# Designing a minibinder against a Protofrankia cupin

The target is the Cupin 2 conserved barrel domain protein from Protofrankia.

Target sequence: MHVSVTAGTALPHDVEATLVRQGLRPYRWSAGPGEIFDEHTHAQHKVLFCVNGKIIFRVGGTDWPMRPGDRLDLPANTRHEAIAGPAGATCVEAFLPATGPQPGDVSV

Starting binder: NNMEDRMREIVHATVKPLTGIVVVLSRLINILRASGKDPELLRRLEERRREVRAPKKFLQSLGLYPA

Backbone model:
């Protein structure tokens, strides 16, 4: 599995509720203008949706820009960092448990 | 898991304000780099910014802070 950004056409009214119905534990957060999220890893695959503003993820020197509606898949143990756009960003993310939904089972 | 959600809320509310400190430090660092003056102050500001960032990076690796 590689890092990927998948463009969406529209987000549901309640992204969190959709992810909960799919067995996930969503986490909503907002970033201020230009806010930096330093490079790190985590052990679980993360799915992340940009719901407002803009944010750019950097993985292995490659930028992955996200607009509202876009979905990011970060495989387990992928080193990444991010920076929010000039108007900030709001995202909803969730980890995929090892014995739960697979990336292909998650959709909003 | 209600416990993880509560921990994330506490962490987010407590750690997110440190972003403002990093922004201030970054602005001061940029001024000093552009001027070429006072390299010791520049070094101290860069070290402090690294120190402020480190707790956030640790919490991110545990999944307790974005992104």
């Amino acid at each position: 599995m590689h890092v990927s950004v998948t463009a969406g056409t529209a987000l549901p009214h309640d992204v969190e509720a959709t992810l909960v119905r799919q067995g996930l534990r969503p986490y909503r957060w907002s970033a201020g203008p230009g806010e930096i999220f330093d490079e790190h890893t985590h052990a679980q695959h993360k799915v992340l949706f940009c719901v407002n503003g803009k944010i750019i993820f950097r993985v292995g020197g490659t930028d992955w820009p996200m607009r509202p509606g876009d979905r990011l898949d970060l495989p387990a143990n992928t080193r990444h960092e991010a920076i929010a756009g000039p108007a900030g960003a709001t995202c909803v993310e969730a980890f995929l448990p090892a014995t739960g939904p697979q990336p292909g089972d998650v959709s909003v | 898991n209600n416990m993880e959600d509560r921990m994330r809320e506490i962490v987010h509310a407590t750690v997110k304000p440190l972003t403002g400190i990093v922004v201030v430090l970054s602005r001061l660092i940029n001024i000093l780099r552009a001027s070429g003056k006072d390299p010791e102050l520049l070094r101290r500001l860069e070290e402090r910014r690294r120190e402020v960032r480190a707790p956030k990076k640790f919490l991110q690796s545990l999944g307790l802070y974005p992104a």

All structures and binding changes described here are computed predictions, not measurements.

## The two ends of the binder

The first candidate is A67G, at the binder's C-terminus. The alanine rests against target W29, F37 and F57, while its backbone hydrogen bonds to target H40, K46 and H80. Introduced into this binder, A67G is a predicted setback for binding. The variant has no reliable bound position, perhaps because glycine removes a methyl group from among the aromatic rings and loosens the tail. The starting sequence remains the working design.

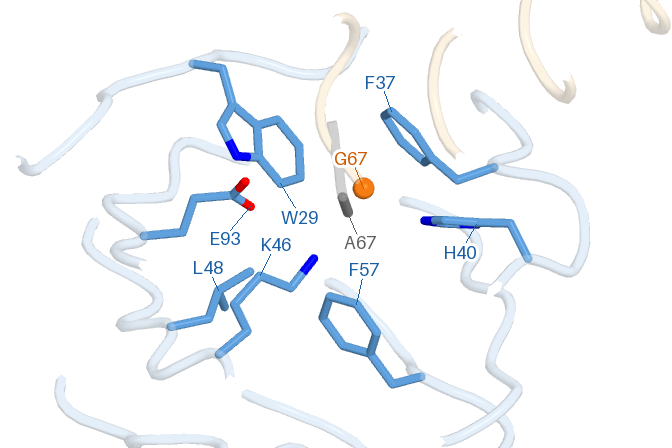
A67G near target W29, F37 and F57, with the old side chain in gray, the new residue in orange and target residues in blue. In every panel, a dashed line is a polar contact in that particular model; the text goes by what most predictions agree on, which may be fewer bonds.

At the other end, N1D replaces an asparagine that touches target R25. After N1D, the binder is expected to bind about as before, so the replacement is not kept. Aspartate could in principle pair with arginine, but D1 makes no lasting contact, suggesting that this end contributes little.

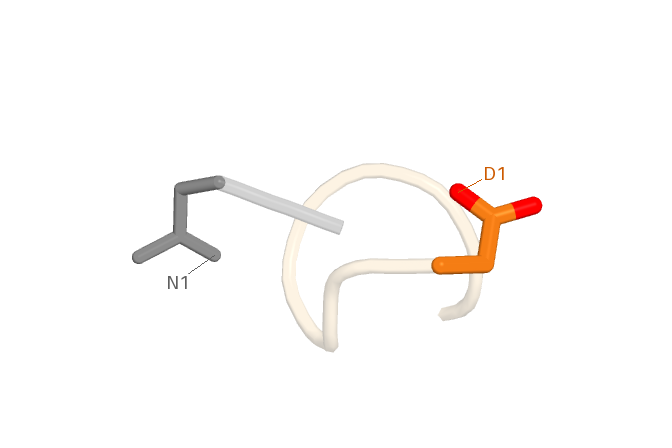
N1D, with the old binder laid onto the new pose and no target residue close enough to draw.

K16E/Q60H/A67I changes the terminal alanine and both helices. K16 in helix 1 hydrogen bonds to the backbone of target S30, and Q60 in helix 2 lies against target H40. According to the prediction, the combination makes the binder worse at holding the target, and it is dropped. Its placement is uncertain. Isoleucine may crowd the alanine's site, but any of the three could be responsible.

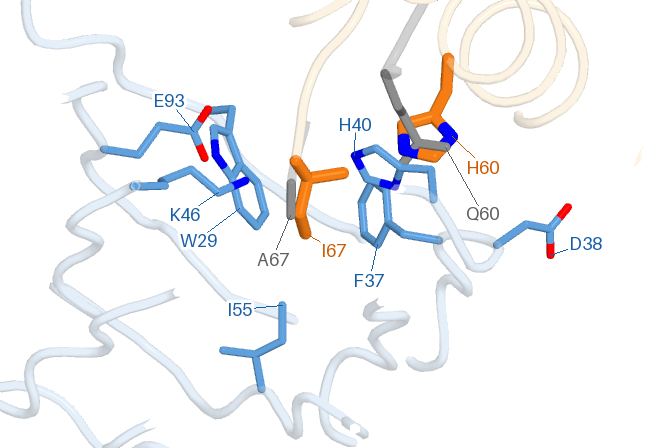
A67I and Q60H beside target W29, F37, D38 and H40.

T19H/R53K/A67D alters the tail together with T19 in helix 1, which grazes target E35, and R53 in helix 2, which forms a salt bridge with target D38. These replacements are predicted to impair binding severely and are discarded. No dependable complex emerges. Putting a charged aspartate side chain among aromatic rings is a plausible cost, though it is not tested alone.

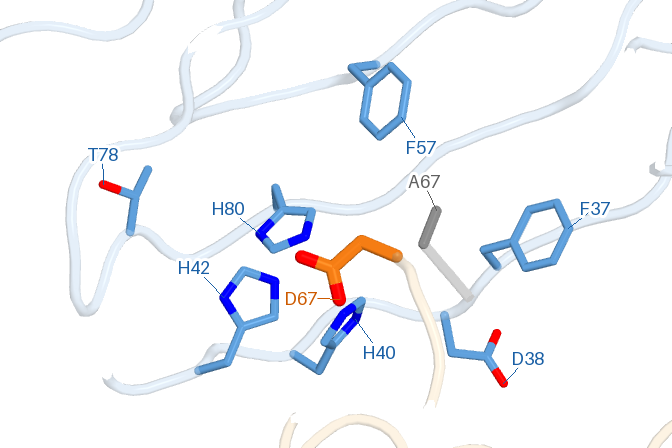
A67D near target F37, H40, F57 and H80, with the variant laid onto the earlier design's pose.

## Helix contacts around target Y27 and D38

In N1S/K57F/S61R, the N-terminal asparagine beside target R25 changes along with two helix 2 residues. K57 leans on target D38, and S61 skims target H40, T41 and H42. Given these replacements, the binder is predicted to bind worse, so the working design stands. The new contacts are unresolved, but phenylalanine may suit the acidic neighbor less well than lysine does.

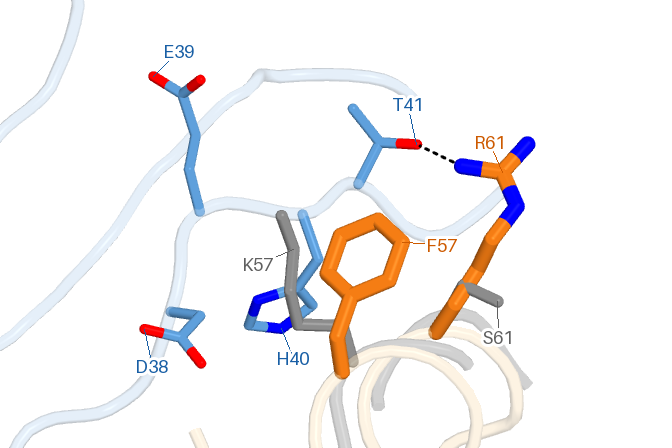
K57F and S61R alongside target D38, E39, H40 and T41.

R8I replaces a helix 1 arginine that lies against target Y27. The modelled interface after R8I is plausibly less stable, and R8 stays. The variant cannot be placed with confidence. Arginine's long chain and flat guanidinium group can cover a tyrosine ring, which the shorter, branched isoleucine may struggle to reach.

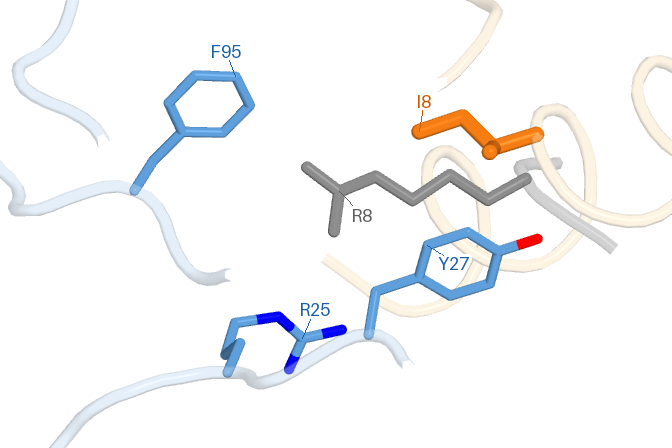
R8I near target R25, Y27 and F95.

K57R/Q60E changes the helix 2 residues resting on target D38 and H40, respectively. The pair is a large predicted improvement for binding and enters the working design.

Surprisingly, R57 has no persistent contact here, and E60 only brushes target E39 and H40. The binder as a whole shifts. In helix 1, D5 now meets target Y27, while H12 hydrogen bonds to target E35 and rests on target F37. In exchange, N1 leaves target R25, P66 leaves target Y27, and A67 loses its hydrogen bond to target H40. The gain may come from this reseating, and neither replacement can be credited alone.

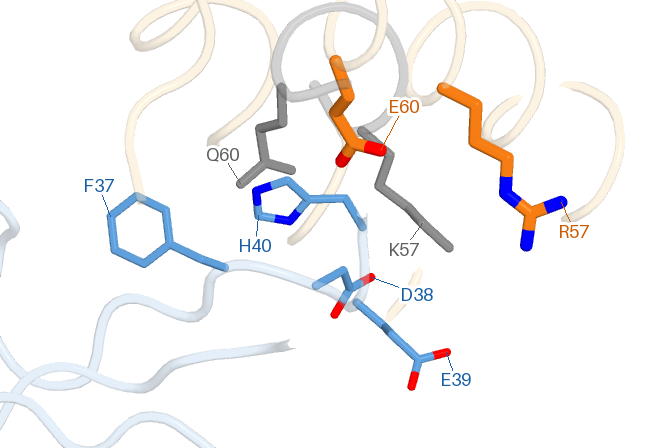
Q60E and K57R with target F37, D38, E39 and H40.

K56I replaces a helix 2 lysine that forms a salt bridge with target D38 in the new arrangement. After K56I, the binder is predicted to bind tighter, and the replacement is carried forward. I56 itself has no steady partner, but R53 gains salt bridges to target D38 and E39, and V23 in helix 1 reaches target I36. One reading is that the lysine competes with R53 for the acidic loop, so removing it allows a better fit.

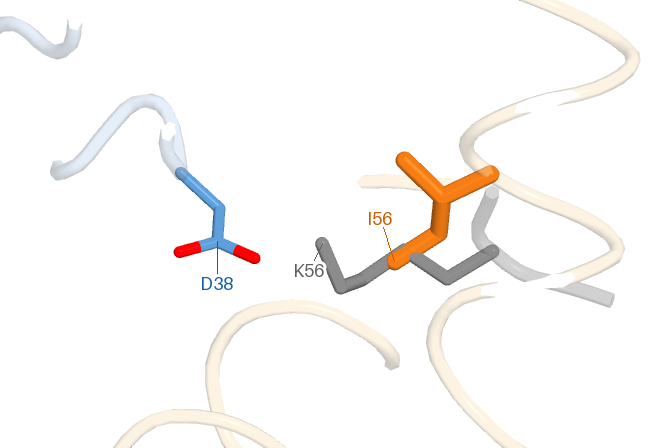
K56I beside target D38.

## The tail loop and the neighboring helices

R8L/P66H changes the arginine on target Y27 and the tail proline that sits against target W29 and F37. The prediction makes this binder far worse at holding the target, and it is set aside. There is no trustworthy pose to inspect. Losing R8 is consistent with R8I, and losing proline's rigid ring may also leave the tail less ready to bind.

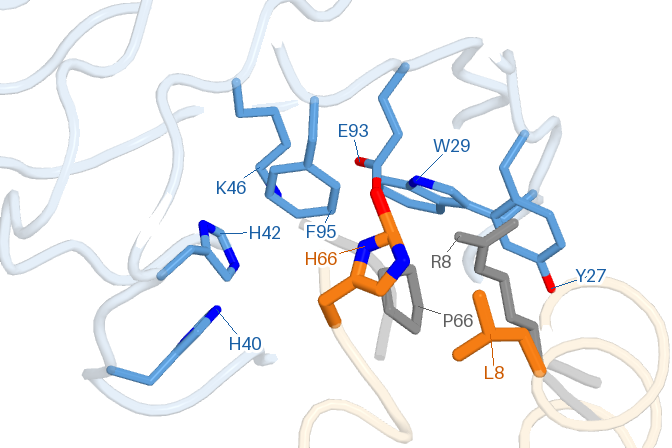
P66H and R8L with target Y27, W29, H40 and F95.

Next comes E60M/G63P. In the working design, E60 now rests on target H40, and G63, in the loop after helix 2, lightly touches target F95. Together the replacements are expected to impair binding greatly, so neither is kept. The bound geometry is unclear. Proline may forbid a turn that glycine allows, while methionine gives up a carboxylate beside a polar loop.

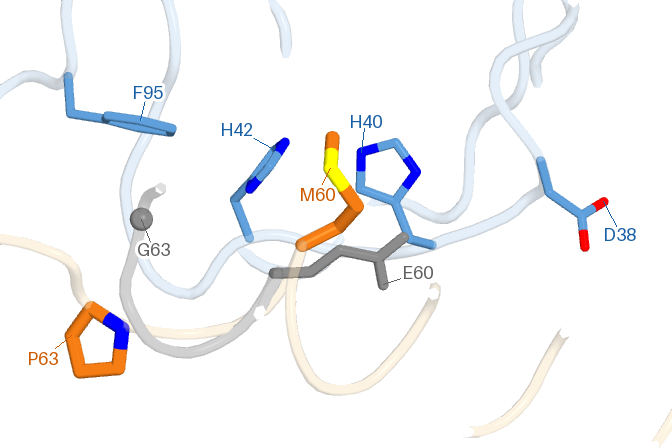
E60M and G63P near target D38, H40, H42 and F95.

R53Y/R57H/P66Y puts aromatic rings at three contact positions. R53 pairs with target D38 and E39, and P66 lies on target W29 and F37. R57 by now bridges to target D38 and hydrogen bonds to the backbone of target E39, though it sits near the like charge of target R79. With this set, the binder is expected to bind far worse, and the working design is unchanged. No clear binding mode appears, possibly because the acidic loop loses its positive partners as the tail loses its proline.

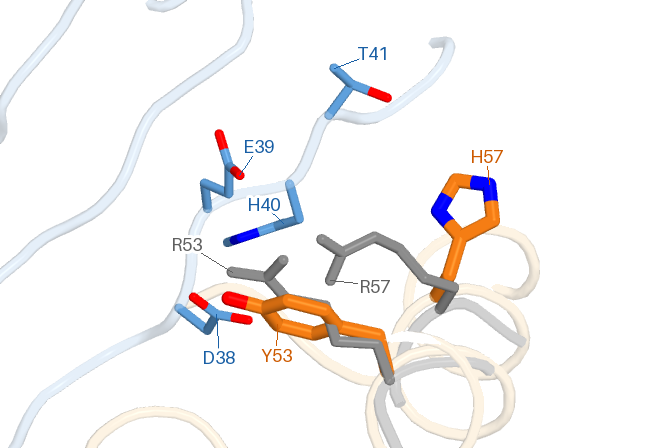
R53Y and R57H near target D38, E39 and H40, with the variant laid onto the earlier design's pose.

D5E/G63E involves only glancing contacts, D5 with target Y27 and G63 with target F95. The resulting interface is computed to be much less stable, and the candidate is dropped. Its pose is unreliable, and such light contacts do not explain the loss. Since G63P also features in a large setback, the loop may need glycine's backbone freedom, although neither candidate isolates that position.

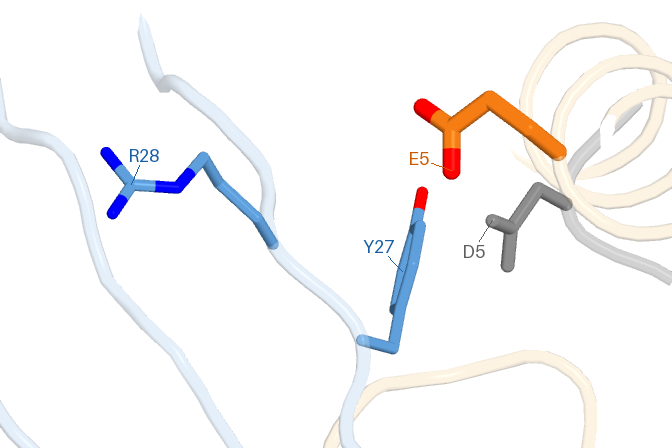
D5E beside target Y27 and R28, with the variant laid onto the earlier design's pose.

## Helix 1 along the target's strands

A13E/T19S/V23F lies wholly in helix 1. A13 has no regular contact, while T19 and V23 both touch target I36. The trio is a predicted improvement for binding and joins the working design.

S19 stays against target I36 and adds a hydrogen bond to the backbone of target D38. F23 also meets target I36, whereas E13 finds no stable partner. Elsewhere, E9 gains a backbone hydrogen bond to target Y27, V22 reaches target D38, and R53 settles against target E39. A smaller hydroxyl-bearing residue and a broader hydrophobic one, a turn apart, may seat the helix better, but the individual contributions are unknown.

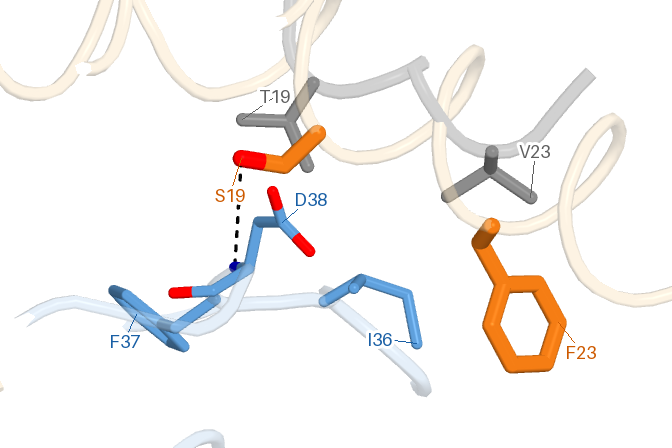
T19S and V23F with target I36, F37 and D38.

D5L/K16S/P66M replaces D5 on target Y27, P66 on target W29, and K16, which now lies along target E35 and forms a salt bridge with it. Afterward the binder is predicted to bind much more loosely, so all three original residues stay. The variant finds no convincing position. Serine cannot reproduce lysine's reach or charge, and this is another large loss involving the tail proline.

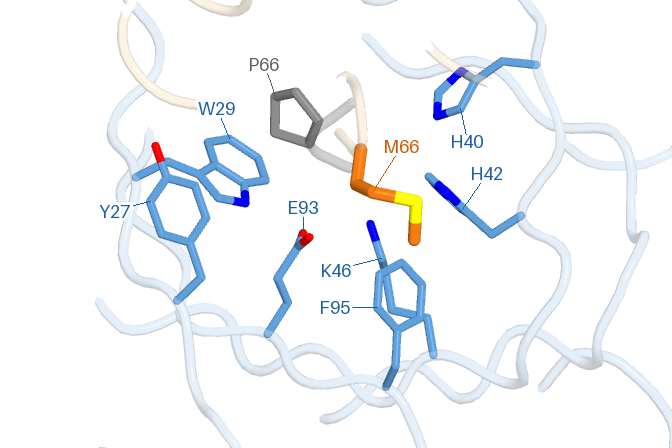
P66M near target Y27, W29 and F95, with the variant laid onto the earlier design's pose.

D5V/K16Y/A67Y changes the same helix 1 partners of target Y27 and E35, plus the terminal alanine. A67 still sits among target W29, F37 and F57, its backbone now hydrogen bonded to target H42, H80 and E93. According to the prediction, this binder is far worse at holding the target, and it goes no further. Its contacts cannot be read reliably. Tyrosine may be too large for the terminal site, compounding the loss of the K16 salt bridge.

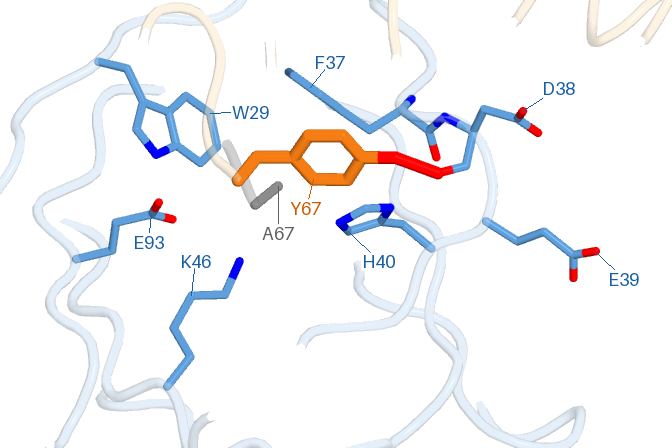
A67Y among target W29, F37, H40 and E93.

## Helix 2 and the target's acidic loop

R50E reverses the charge of a helix 2 residue with no consistent target contact. It is predicted to impair binding, so R50 is retained. E50 makes no steady contact either, yet in helix 1, D5 and E9 lose their hold on target Y27, and H12 leaves target F37. Local contacts do not explain this. Longer-range repulsion from target D38 and E39 could be nudging the binder.

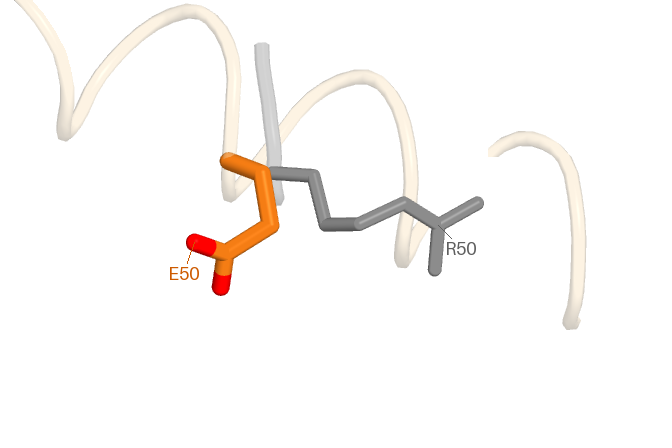
R50E, with no target residue close enough to draw.

N1A/R53K/Y65F replaces N1, which only grazes target R25, and R53, the salt-bridge partner of target D38 and E39. It also removes the hydroxyl of Y65, a tail residue that rests on target H40 and hydrogen bonds to the backbone of target D38. Given these replacements, the binder is expected to bind much the same, and they are not adopted.

K53 keeps only the bridge to target D38. F65 remains on target H40 and makes a backbone hydrogen bond to target K46, while A1 still skims target R25. S19 gains contact with target F37 and I56 with target D38, but R57 loses a salt bridge to target E39 and A67 its hydrogen bond to target H42. With the positive charge and aromatic ring preserved, gains and losses seem to cancel.

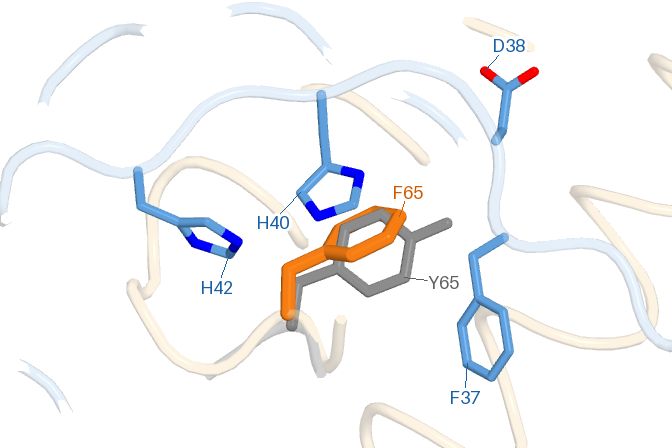
Y65F beside target F37, D38, H40 and H42.

R57L removes an arginine that, in the working design, engages both the carboxylate and the backbone of target E39 while lying close to target R79. The modelled interface after R57L is plausibly less stable, and R57 stays. Leucine makes only faint contact with target E39 and H40. R53 also loses its packing against target E39, and D5 and E9 lose their contacts with target Y27. The arginine's polar interactions apparently outweigh any repulsion from target R79.

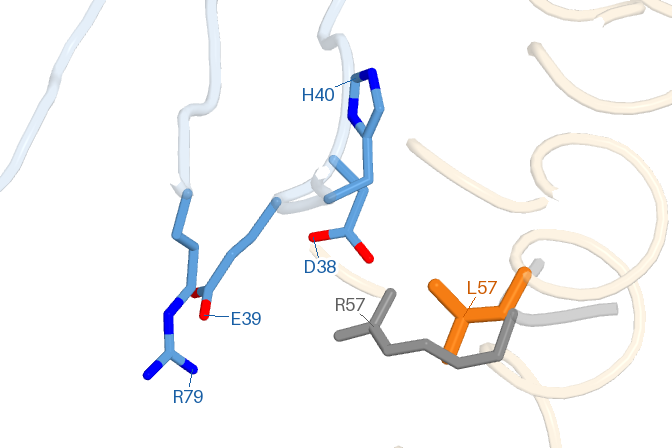
R57L near target D38, E39, H40 and R79.

## What this target wants from a binder

The best design overall carries A13E/T19S/V23F/K56I/K57R/Q60E. It has a confidently modelled interface and is predicted to bind far better than the starting binder.

Final sequence: NNMEDRMREIVHETVKPLSGIVFVLSRLINILRASGKDPELLRRLEERRREVRAPIRFLESLGLYPA

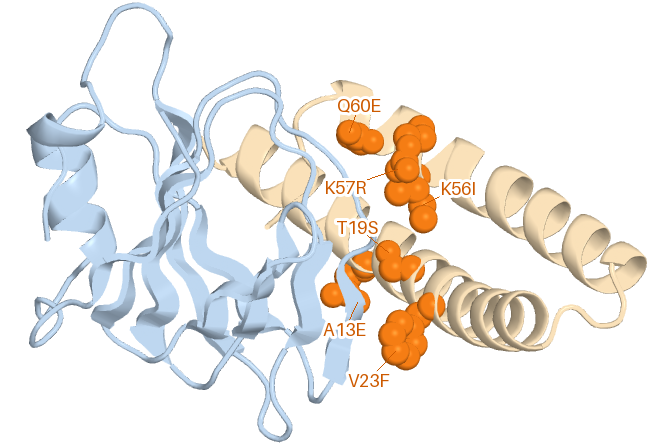
The whole final complex, with the target in pale blue, the binder in pale orange and side chains that differ from the start as orange spheres.

In the tail, the predictions favor a small terminal alanine among target W29, F37 and F57, with its backbone available for hydrogen bonds. They also favor keeping P66 on target W29 and a flexible G63, though both are changed only in combinations. The ring at position 65 rests on target H40 as either tyrosine or phenylalanine.

Along helix 1, the favored design places R8 on target Y27, with H12 against target W29 and F37, and both H12 and K16 making polar contacts to target E35. A small polar S19 and a large hydrophobic F23 meet target I36. On helix 2, the predictions favor positive side chains at 53 and 57 facing target D38 and E39, and a hydrogen-bonding glutamate at 60 beside target H40 and T41. Placement of charge matters, since isoleucine is preferred to a salt-bridging lysine at 56.

The single replacements predicted to weaken binding are A67G, R8I, R57L and R50E, the last despite having no steady target contact. On the less specific evidence of combined replacements, the predictions also argue against bulky or acidic residues at 67, and against giving up K16, E60, G63 or P66.